# Mutating a minibinder against an Imm44 family immunity protein

The target is an Imm44 family immunity protein.

Target sequence: MKLWIGAEIEADIGDQFRNVRRCVVDTINSYIDFREYDLGVESWDCIAIVRDDDCFPEKFVLNRKNGDMDFRIRIDYSKFKSGDRYEQKRLIFEMLEKSLLMLKEKNHNNGIDALLSDIKSIWSSIEK

Starting binder: SLDLSKYTKQEQHNILMAIERQQDDGISEDRAIKIVEQIYDDNGGKIDAFDFHQAVKEAIREEQ

Folding the sequences together gives this model.
Amino acid sequence: MKLWIGAEIEADIGDQFRNVRRCVVDTINSYIDFREYDLGVESWDCIAIVRDDDCFPEKFVLNRKNGDMDFRIRIDYSKFKSGDRYEQKRLIFEMLEKSLLMLKEKNHNNGIDALLSDIKSIWSSIEK
Amino acid sequence: SLDLSKYTKQEQHNILMAIERQQDDGISEDRAIKIVEQIYDDNGGKIDAFDFHQAVKEAIREEQ
Repeated sequence: MKLWIGAEIEADIGDQFRNVRRCVVDTINSYIDFREYDLGVESWDCIAIVRDDDCFPEKFVLNRKNGDMDFRIRIDYSKFKSGDRYEQKRLIFEMLEKSLLMLKEKNHNNGIDALLSDIKSIWSSIEK
Repeated sequence: SLDLSKYTKQEQHNILMAIERQQDDGISEDRAIKIVEQIYDDNGGKIDAFDFHQAVKEAIREEQ
């Protein structure tokens, strides 16, 4: 099981978002062994909405049969576009924290708070 | 091989990320490309990224 991030994204920031989010995914997966956390799910897939419109509402789908957890969560397009690399990573980490808080509303597994705490620690250790 | 020139820039980003998603799960590049391209083309580019990624995952599971 690994974290993955996709997007519904504006074309002008697409290359930049793909690069920055790949960096975040690789960083988290290098520090975290998701098998050590009791999350009640088998996958963590986040679709970021990074668009200059409101066409795509946020949503969360948990498939209890296969353990897929799929999120669609908005990242502020203007902040992402104008941000430096540090700020762009911060916005992505905030999306990931929100996804775990949304999972916590549905699942009472002990590992969710531990993972949330560890994600926050990884972010705090990143130099600006 | 994948021909990205027939897709818009936004479509290219969605397609590349979906292929990458499957490769992260250990699916071969050739298999990931075929399934991703087929599903995207079958929907005429009208499928959003959320539904697209779910459809790709389901198609790969059905082959297994």

Every structure here is computed, and every change in binding is a model's estimate rather than a measurement.

## Mutant 1: K9→T

Against the target, the K9→T mutant is predicted to perform on par with the starting binder, which remains the incumbent. K9, in the binder's first helix, only grazes target A11. Threonine sits more snugly there, and binder H53 picks up hydrogen bonds to target D45 and D70, but these additions bring no evident benefit.

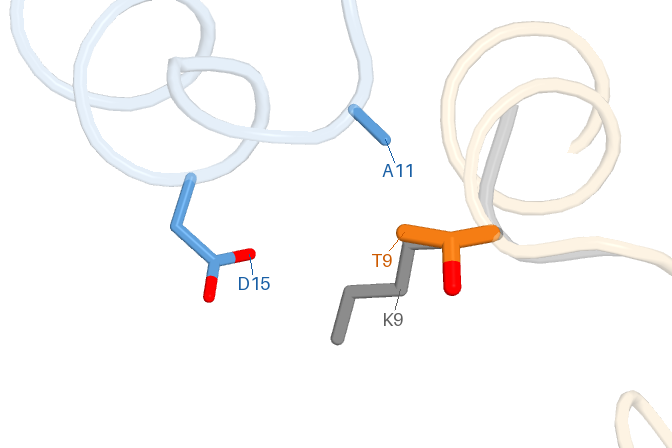
K9→T near target A11 and D15, with the old side chain in gray, the new one in orange and target residues in blue. Dashes in these pictures mark polar contacts in a single prediction; the description keeps to bonds found in a majority of the models.

## Mutant 2: H13→D

Where H13→D is made, the binder's predicted affinity climbs. The histidine, also in the first helix, lies against target G14, D15 and R18. Aspartate keeps contact with G14 and R18, adds I9, and forms a salt bridge with R18. That charge pairing probably outweighs the cost of sitting near the target's acidic D15. This mutant becomes the incumbent.

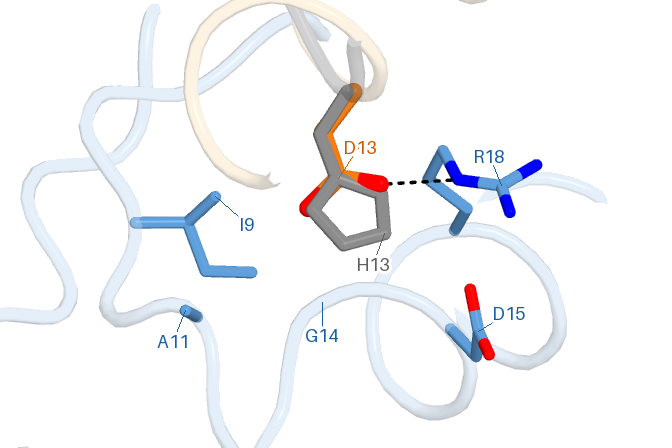
H13→D beside target I9, A11, G14, D15 and R18.

## Mutant 3: D13→S

Were the binder to take on D13→S, the expected result would be a large loss of binding. Serine gives up the salt bridge and only brushes target I9 and R18, while binder K9 loses its contacts with target A11 and D15. A small, neutral side chain seems to offer this site too little of either charge or surface. D13 stays.

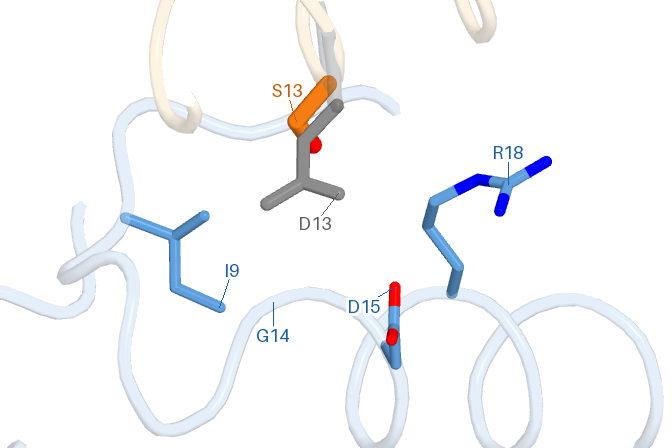
D13→S with target I9, G14, D15 and R18.

## Mutant 4: K9→Y, N14→M, Q54→H, R61→D

The mutant combining K9→Y, N14→M, Q54→H and R61→D is predicted to perform far worse than the incumbent, and cannot be placed reliably on the target. In the incumbent's first helix, K9 pairs with target D15 and N14 skims target A7. In its third, Q54 hydrogen-bonds to target D70 and R61 pairs with target D68. Putting an acid opposite D68 is a plausible liability, but the four mutations cannot be judged separately, and none is kept.

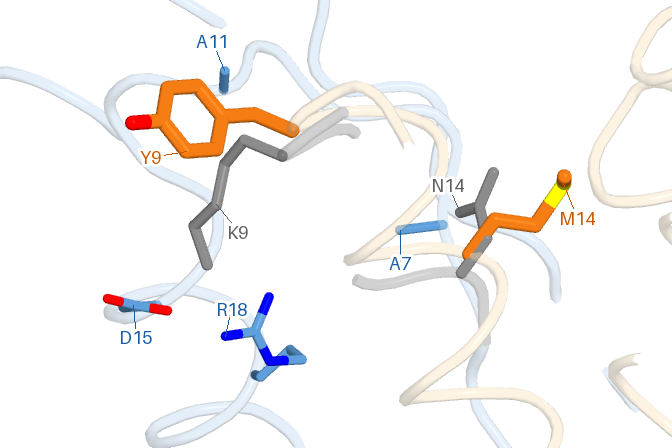
K9→Y and N14→M with target A7, A11, D15 and R18.

## Mutant 5: E20→H

With E20→H, modelled affinity slips. From the first helix, the glutamate forms salt bridges with both R21 and R22 on a target helix, whereas histidine finds no lasting partner. A shorter, largely uncharged side chain is a poor match for two arginines, which likely explains the loss. E20 is retained.

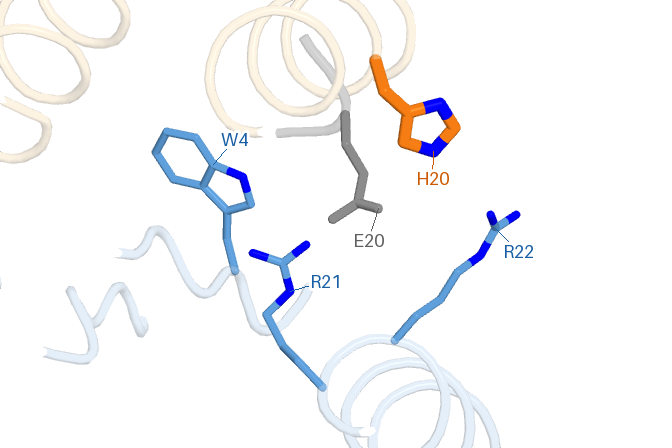
E20→H alongside target W4, R21 and R22.

## Mutant 6: D13→M

Introducing D13→M is expected to weaken binding. Methionine rests against target G14 and R18, but loses the I9 contact and cannot form aspartate's salt bridge. Binder E20 now pairs with R18, evidently without making up the difference. The penalty is smaller than with serine, perhaps because the longer side chain still covers part of the site. The incumbent is unchanged.

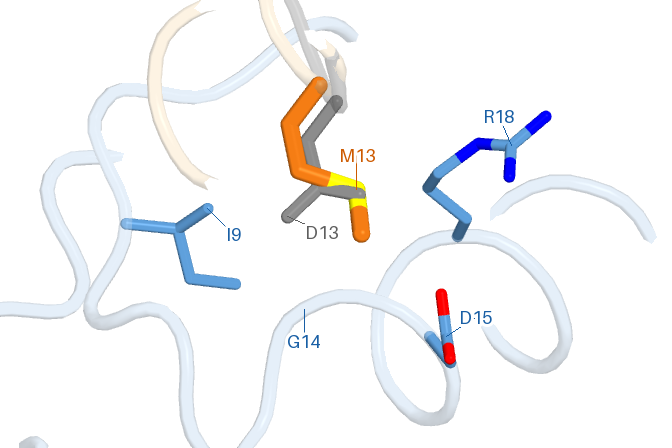
D13→M next to target I9, G14, D15 and R18.

## Mutant 7: A18→W

Against the target, the A18→W mutant is predicted to fare worse than the incumbent. The first-helix alanine is only just in reach of target W4, and tryptophan makes fuller contact with that ring. However, binder M17 loses its backbone hydrogen bond to W4, and binder E20 no longer lies as closely against target R22. The added bulk may unsettle the helix, and A18 stays.

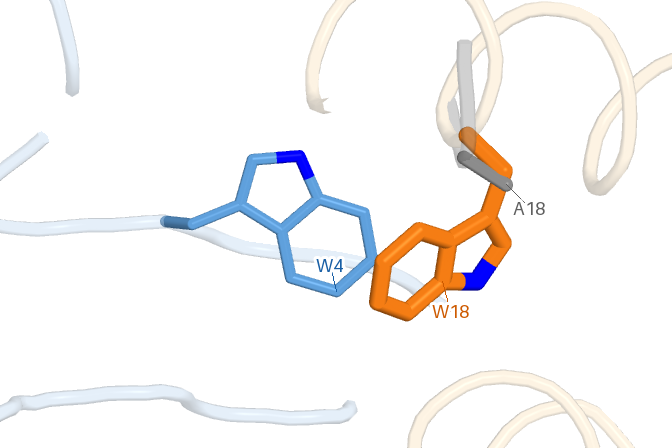
A18→W and target W4.

## Mutant 8: K57→R

Where K57→R is made, computed affinity rises. This third-helix lysine already forms salt bridges with an acidic cluster on the target: D45, D68 and D70. Arginine keeps all three and also lies closely against D45 and D68, so its broad guanidinium group probably spans the cluster better than lysine's single amine.

Elsewhere, binder D25 gains a salt bridge with target K2 and binder N14 a hydrogen bond to the backbone of target A7, while binder Q10 and M17 shed some contacts. This mutant is the new incumbent, carrying D13 and R57.

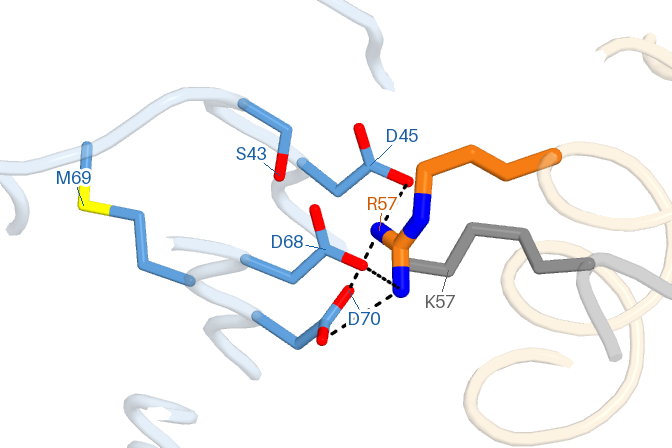
K57→R among target S43, D45, D68, M69 and D70.

## Mutant 9: A49→F

Were the binder to adopt A49→F, the predicted result would be a sharp drop in binding. At the start of the third helix, alanine sits against target E8 and hydrogen-bonds to it through the backbone. Phenylalanine preserves this and also reaches target W4 and I47. But binder D13 loses contact with target I9 and G14, and binder N14 loses its bond to A7, suggesting that the ring makes room at the first helix's expense. A49 is kept.

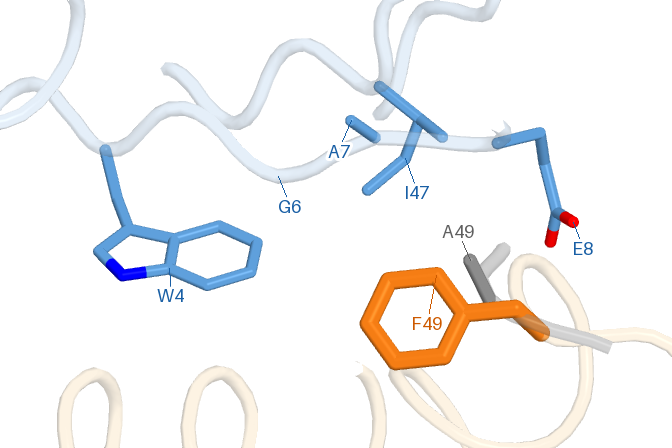
A49→F with target W4, G6, A7, E8 and I47.

## Mutant 10: L16→W, R21→H, Q54→E, R57→N

The mutant carrying L16→W, R21→H, Q54→E and R57→N is expected to perform far worse than the incumbent. In the first helix, W16 meets target R18 as leucine did, while H21 keeps contact with target W4 but loses the salt bridge to target D45. In the third, E54 falls out of contact with target D70, and N57 replaces three salt bridges with a hydrogen bond to D45. Stripping positive charge from opposite the acidic cluster is the likely problem, though no single mutation can be blamed. All four are dropped.

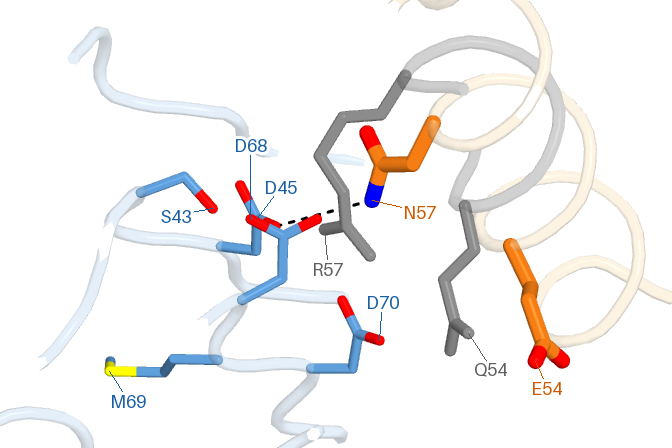
R57→N and Q54→E facing target S43, D45, D68, M69 and D70.

## Mutant 11: D13→F

With D13→F, the binder's predicted affinity declines. The ring covers target I9, G14 and R18 and extends to A7, but the salt bridge with R18 is gone. Binder K9 also loses its hold on target A11 and D15. As with methionine, extra nonpolar surface seems only partly to replace what aspartate provides in this background, so D13 remains.

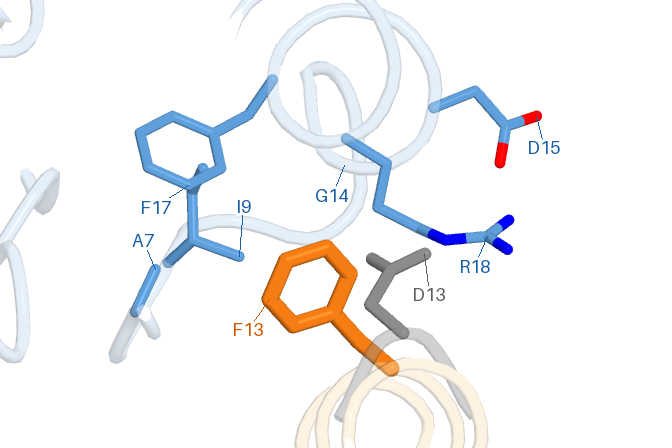
D13→F amid target A7, I9, G14, D15, F17 and R18.

## Mutant 12: K9→P, D13→F, Q54→R, E58→Q

Making K9→P, D13→F, Q54→R and E58→Q together is predicted to improve binding. In the first helix, proline gives up lysine's salt bridge to target D15 and its unfavorable proximity to target R18, leaving a light touch on A11. F13 trades aspartate's salt bridge for a broad footing on target A7, I9, G14, F17 and R18. In the third helix, R54 adds a salt bridge to target D70, and Q58, which has no persistent target contact, removes a negative charge from near target D68.

Since D13→F alone was unfavorable, the gain appears to need at least one of its companions. Better charge matching at the acidic cluster is an attractive explanation, but these mutations are not isolated. All four pass into the new incumbent.

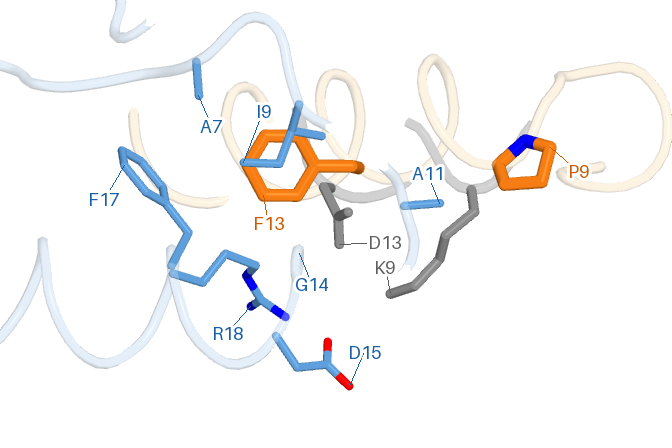
D13→F and K9→P with target A7, I9, A11, G14, D15, F17 and R18.

## Mutant 13: M17→I

Against the target, the M17→I mutant is modelled as performing worse than the incumbent. This first-helix methionine nestles among target W4, R18 and R21, and isoleucine touches the same three. The differences lie further off: binder H53 leaves W4, binder D48 leaves target F56, and binder F50 loses a backbone hydrogen bond to target E8. A stiffer, β-branched side chain may seat the binder differently. M17 stays.

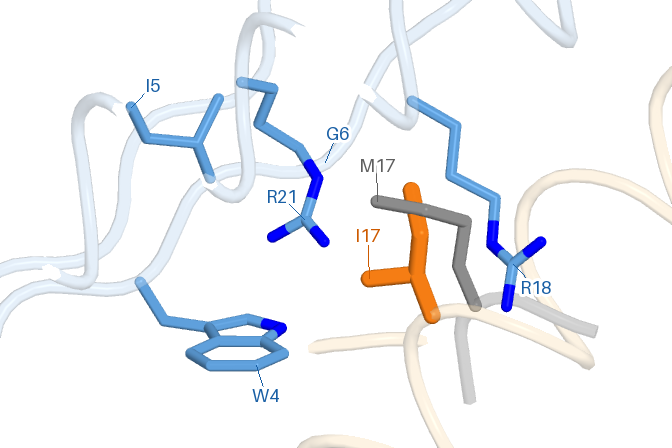
M17→I beside target W4, I5, G6, R18 and R21.

## Mutant 14: M17→K

Where M17→K is made, predicted affinity falls steeply, and no dependable binding arrangement emerges. Lysine is unbranched and flexible like methionine, but in the incumbent's pose it would bring a positive charge close to target R18 and R21. Repulsion, together with the cost of shielding that charge from water next to target W4, is a reasonable explanation. The mutation is discarded.

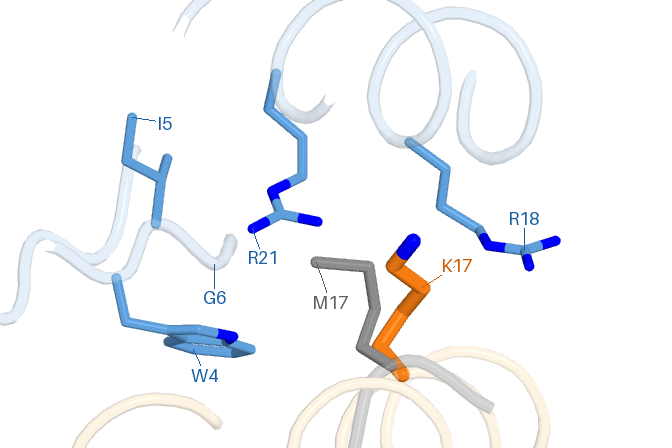
M17→K, laid onto the incumbent's pose, with target W4, I5, G6, R18 and R21.

## Mutant 15: H53→Y

Were the binder to take on H53→Y, the computed result would be a large loss of binding. The third-helix histidine lies on the target's strands at W4 and I47. Tyrosine keeps both, reaches G6 and hydrogen-bonds to the backbone of A7. Meanwhile, binder D48 loses target F56 and binder F50 its backbone bond to target E8. The longer ring may displace this end of the helix, though the contacts hardly explain so large a penalty. H53 is retained.

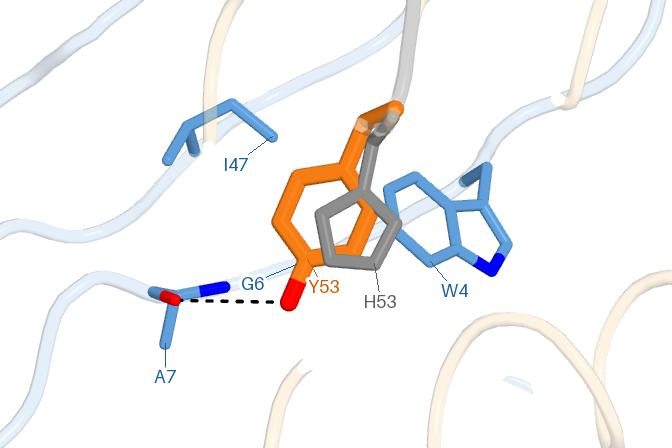
H53→Y over target W4, G6, A7 and I47.

## Mutant 16: Q10→T

The Q10→T mutant is predicted to do far worse against the target than the incumbent. Early in the first helix, the glutamine makes only glancing contact with target I9, E10, A11 and R51. Threonine forms a hydrogen bond to the I9 backbone, while binder F13 loses target F17 and binder D48 loses target F56. These modest changes leave the size of the drop unexplained. Q10 stays.

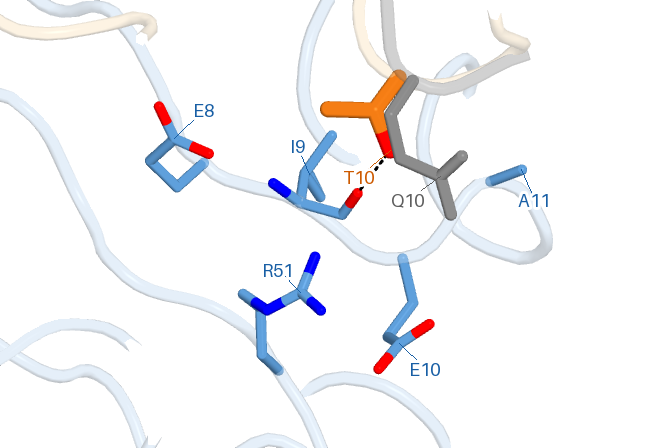
Q10→T near target E8, I9, E10, A11 and R51.

## Mutant 17: M17→V, D48→R, A49→K, R61→E

With M17→V, D48→R, A49→K and R61→E, expected affinity drops sharply, and the binder's placement becomes uncertain. Valine shortens the side chain that meets target W4, R18 and R21, and lysine adds bulk and charge where alanine sits against target E8. The other two mutations reverse charges in salt bridges: D48, in the loop before the third helix, pairs with target R72, and R61 with target D68. Any of these could contribute, and none is carried forward.

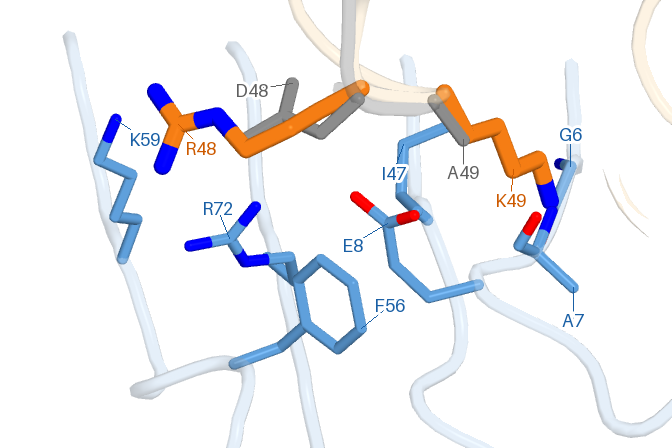
A49→K and D48→R, laid onto the incumbent's pose, with target G6, A7, E8, I47, F56, K59 and R72.

## Mutant 18: A49→F

Introducing A49→F into the present incumbent is predicted to weaken binding, though less severely than in mutant 9. The ring now contacts target E8, I47 and F56, but alanine's backbone hydrogen bond to E8 is lost, and binder D48 loses both F56 and its salt bridge to target R72. In both backgrounds, phenylalanine seems to gain contacts by disturbing others. The incumbent stands.

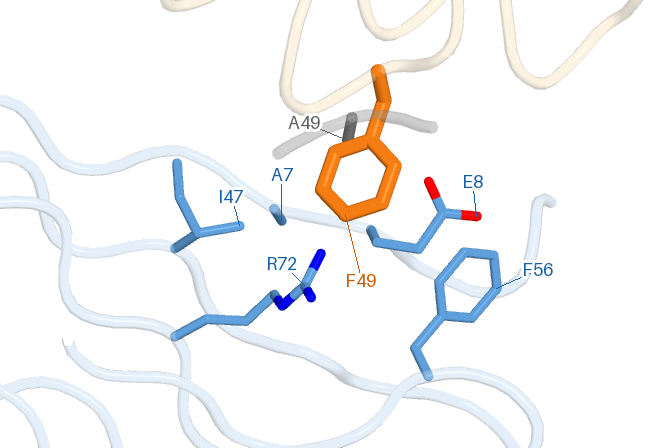
A49→F with target A7, E8, I47, F56 and R72.

## The final design

The best design is mutant 12, which differs from the start by K9→P, H13→F, Q54→R, K57→R and E58→Q. It is predicted to bind far better than the starting binder, with a confidently modelled interface.

Final binder: SLDLSKYTPQEQFNILMAIERQQDDGISEDRAIKIVEQIYDDNGGKIDAFDFHRAVRQAIREEQ

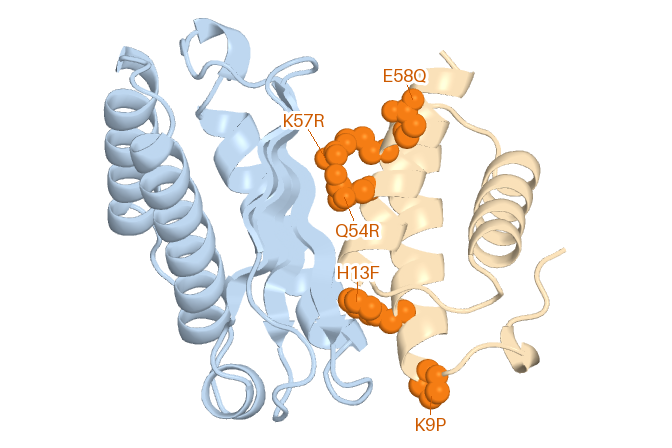
The whole final complex, with the target in pale blue, the binder in pale orange and the side chains that differ from the start as orange spheres.

## What this target wants

The predictions favor matching two oppositely charged patches. The target's acidic D45, D68 and D70 are met by binder arginines at 21, 54, 57 and 61, with the clearest evidence at 57, where arginine outperforms lysine. The target's basic R21 and R22 favor an acid at binder position 20, supported by D24. At the edges, binder D25 pairs with target K2 and binder D48 with target R72.

Between the charges, fit appears to matter more than bulk. Binder position 17 favors methionine over a branched or positive side chain, and position 53 favors histidine over tyrosine. Binder F50 lies against target I47, K59, V61 and D70 through R72, although it was never mutated. Position 13 depends on context: aspartate is the best single substitution tried, while phenylalanine comes out ahead only alongside P9, R54 and Q58.

The predictions argue against serine at binder position 13, threonine in place of Q10, large aromatics in place of A18 or A49, and combinations that remove or reverse the charges in established salt bridges.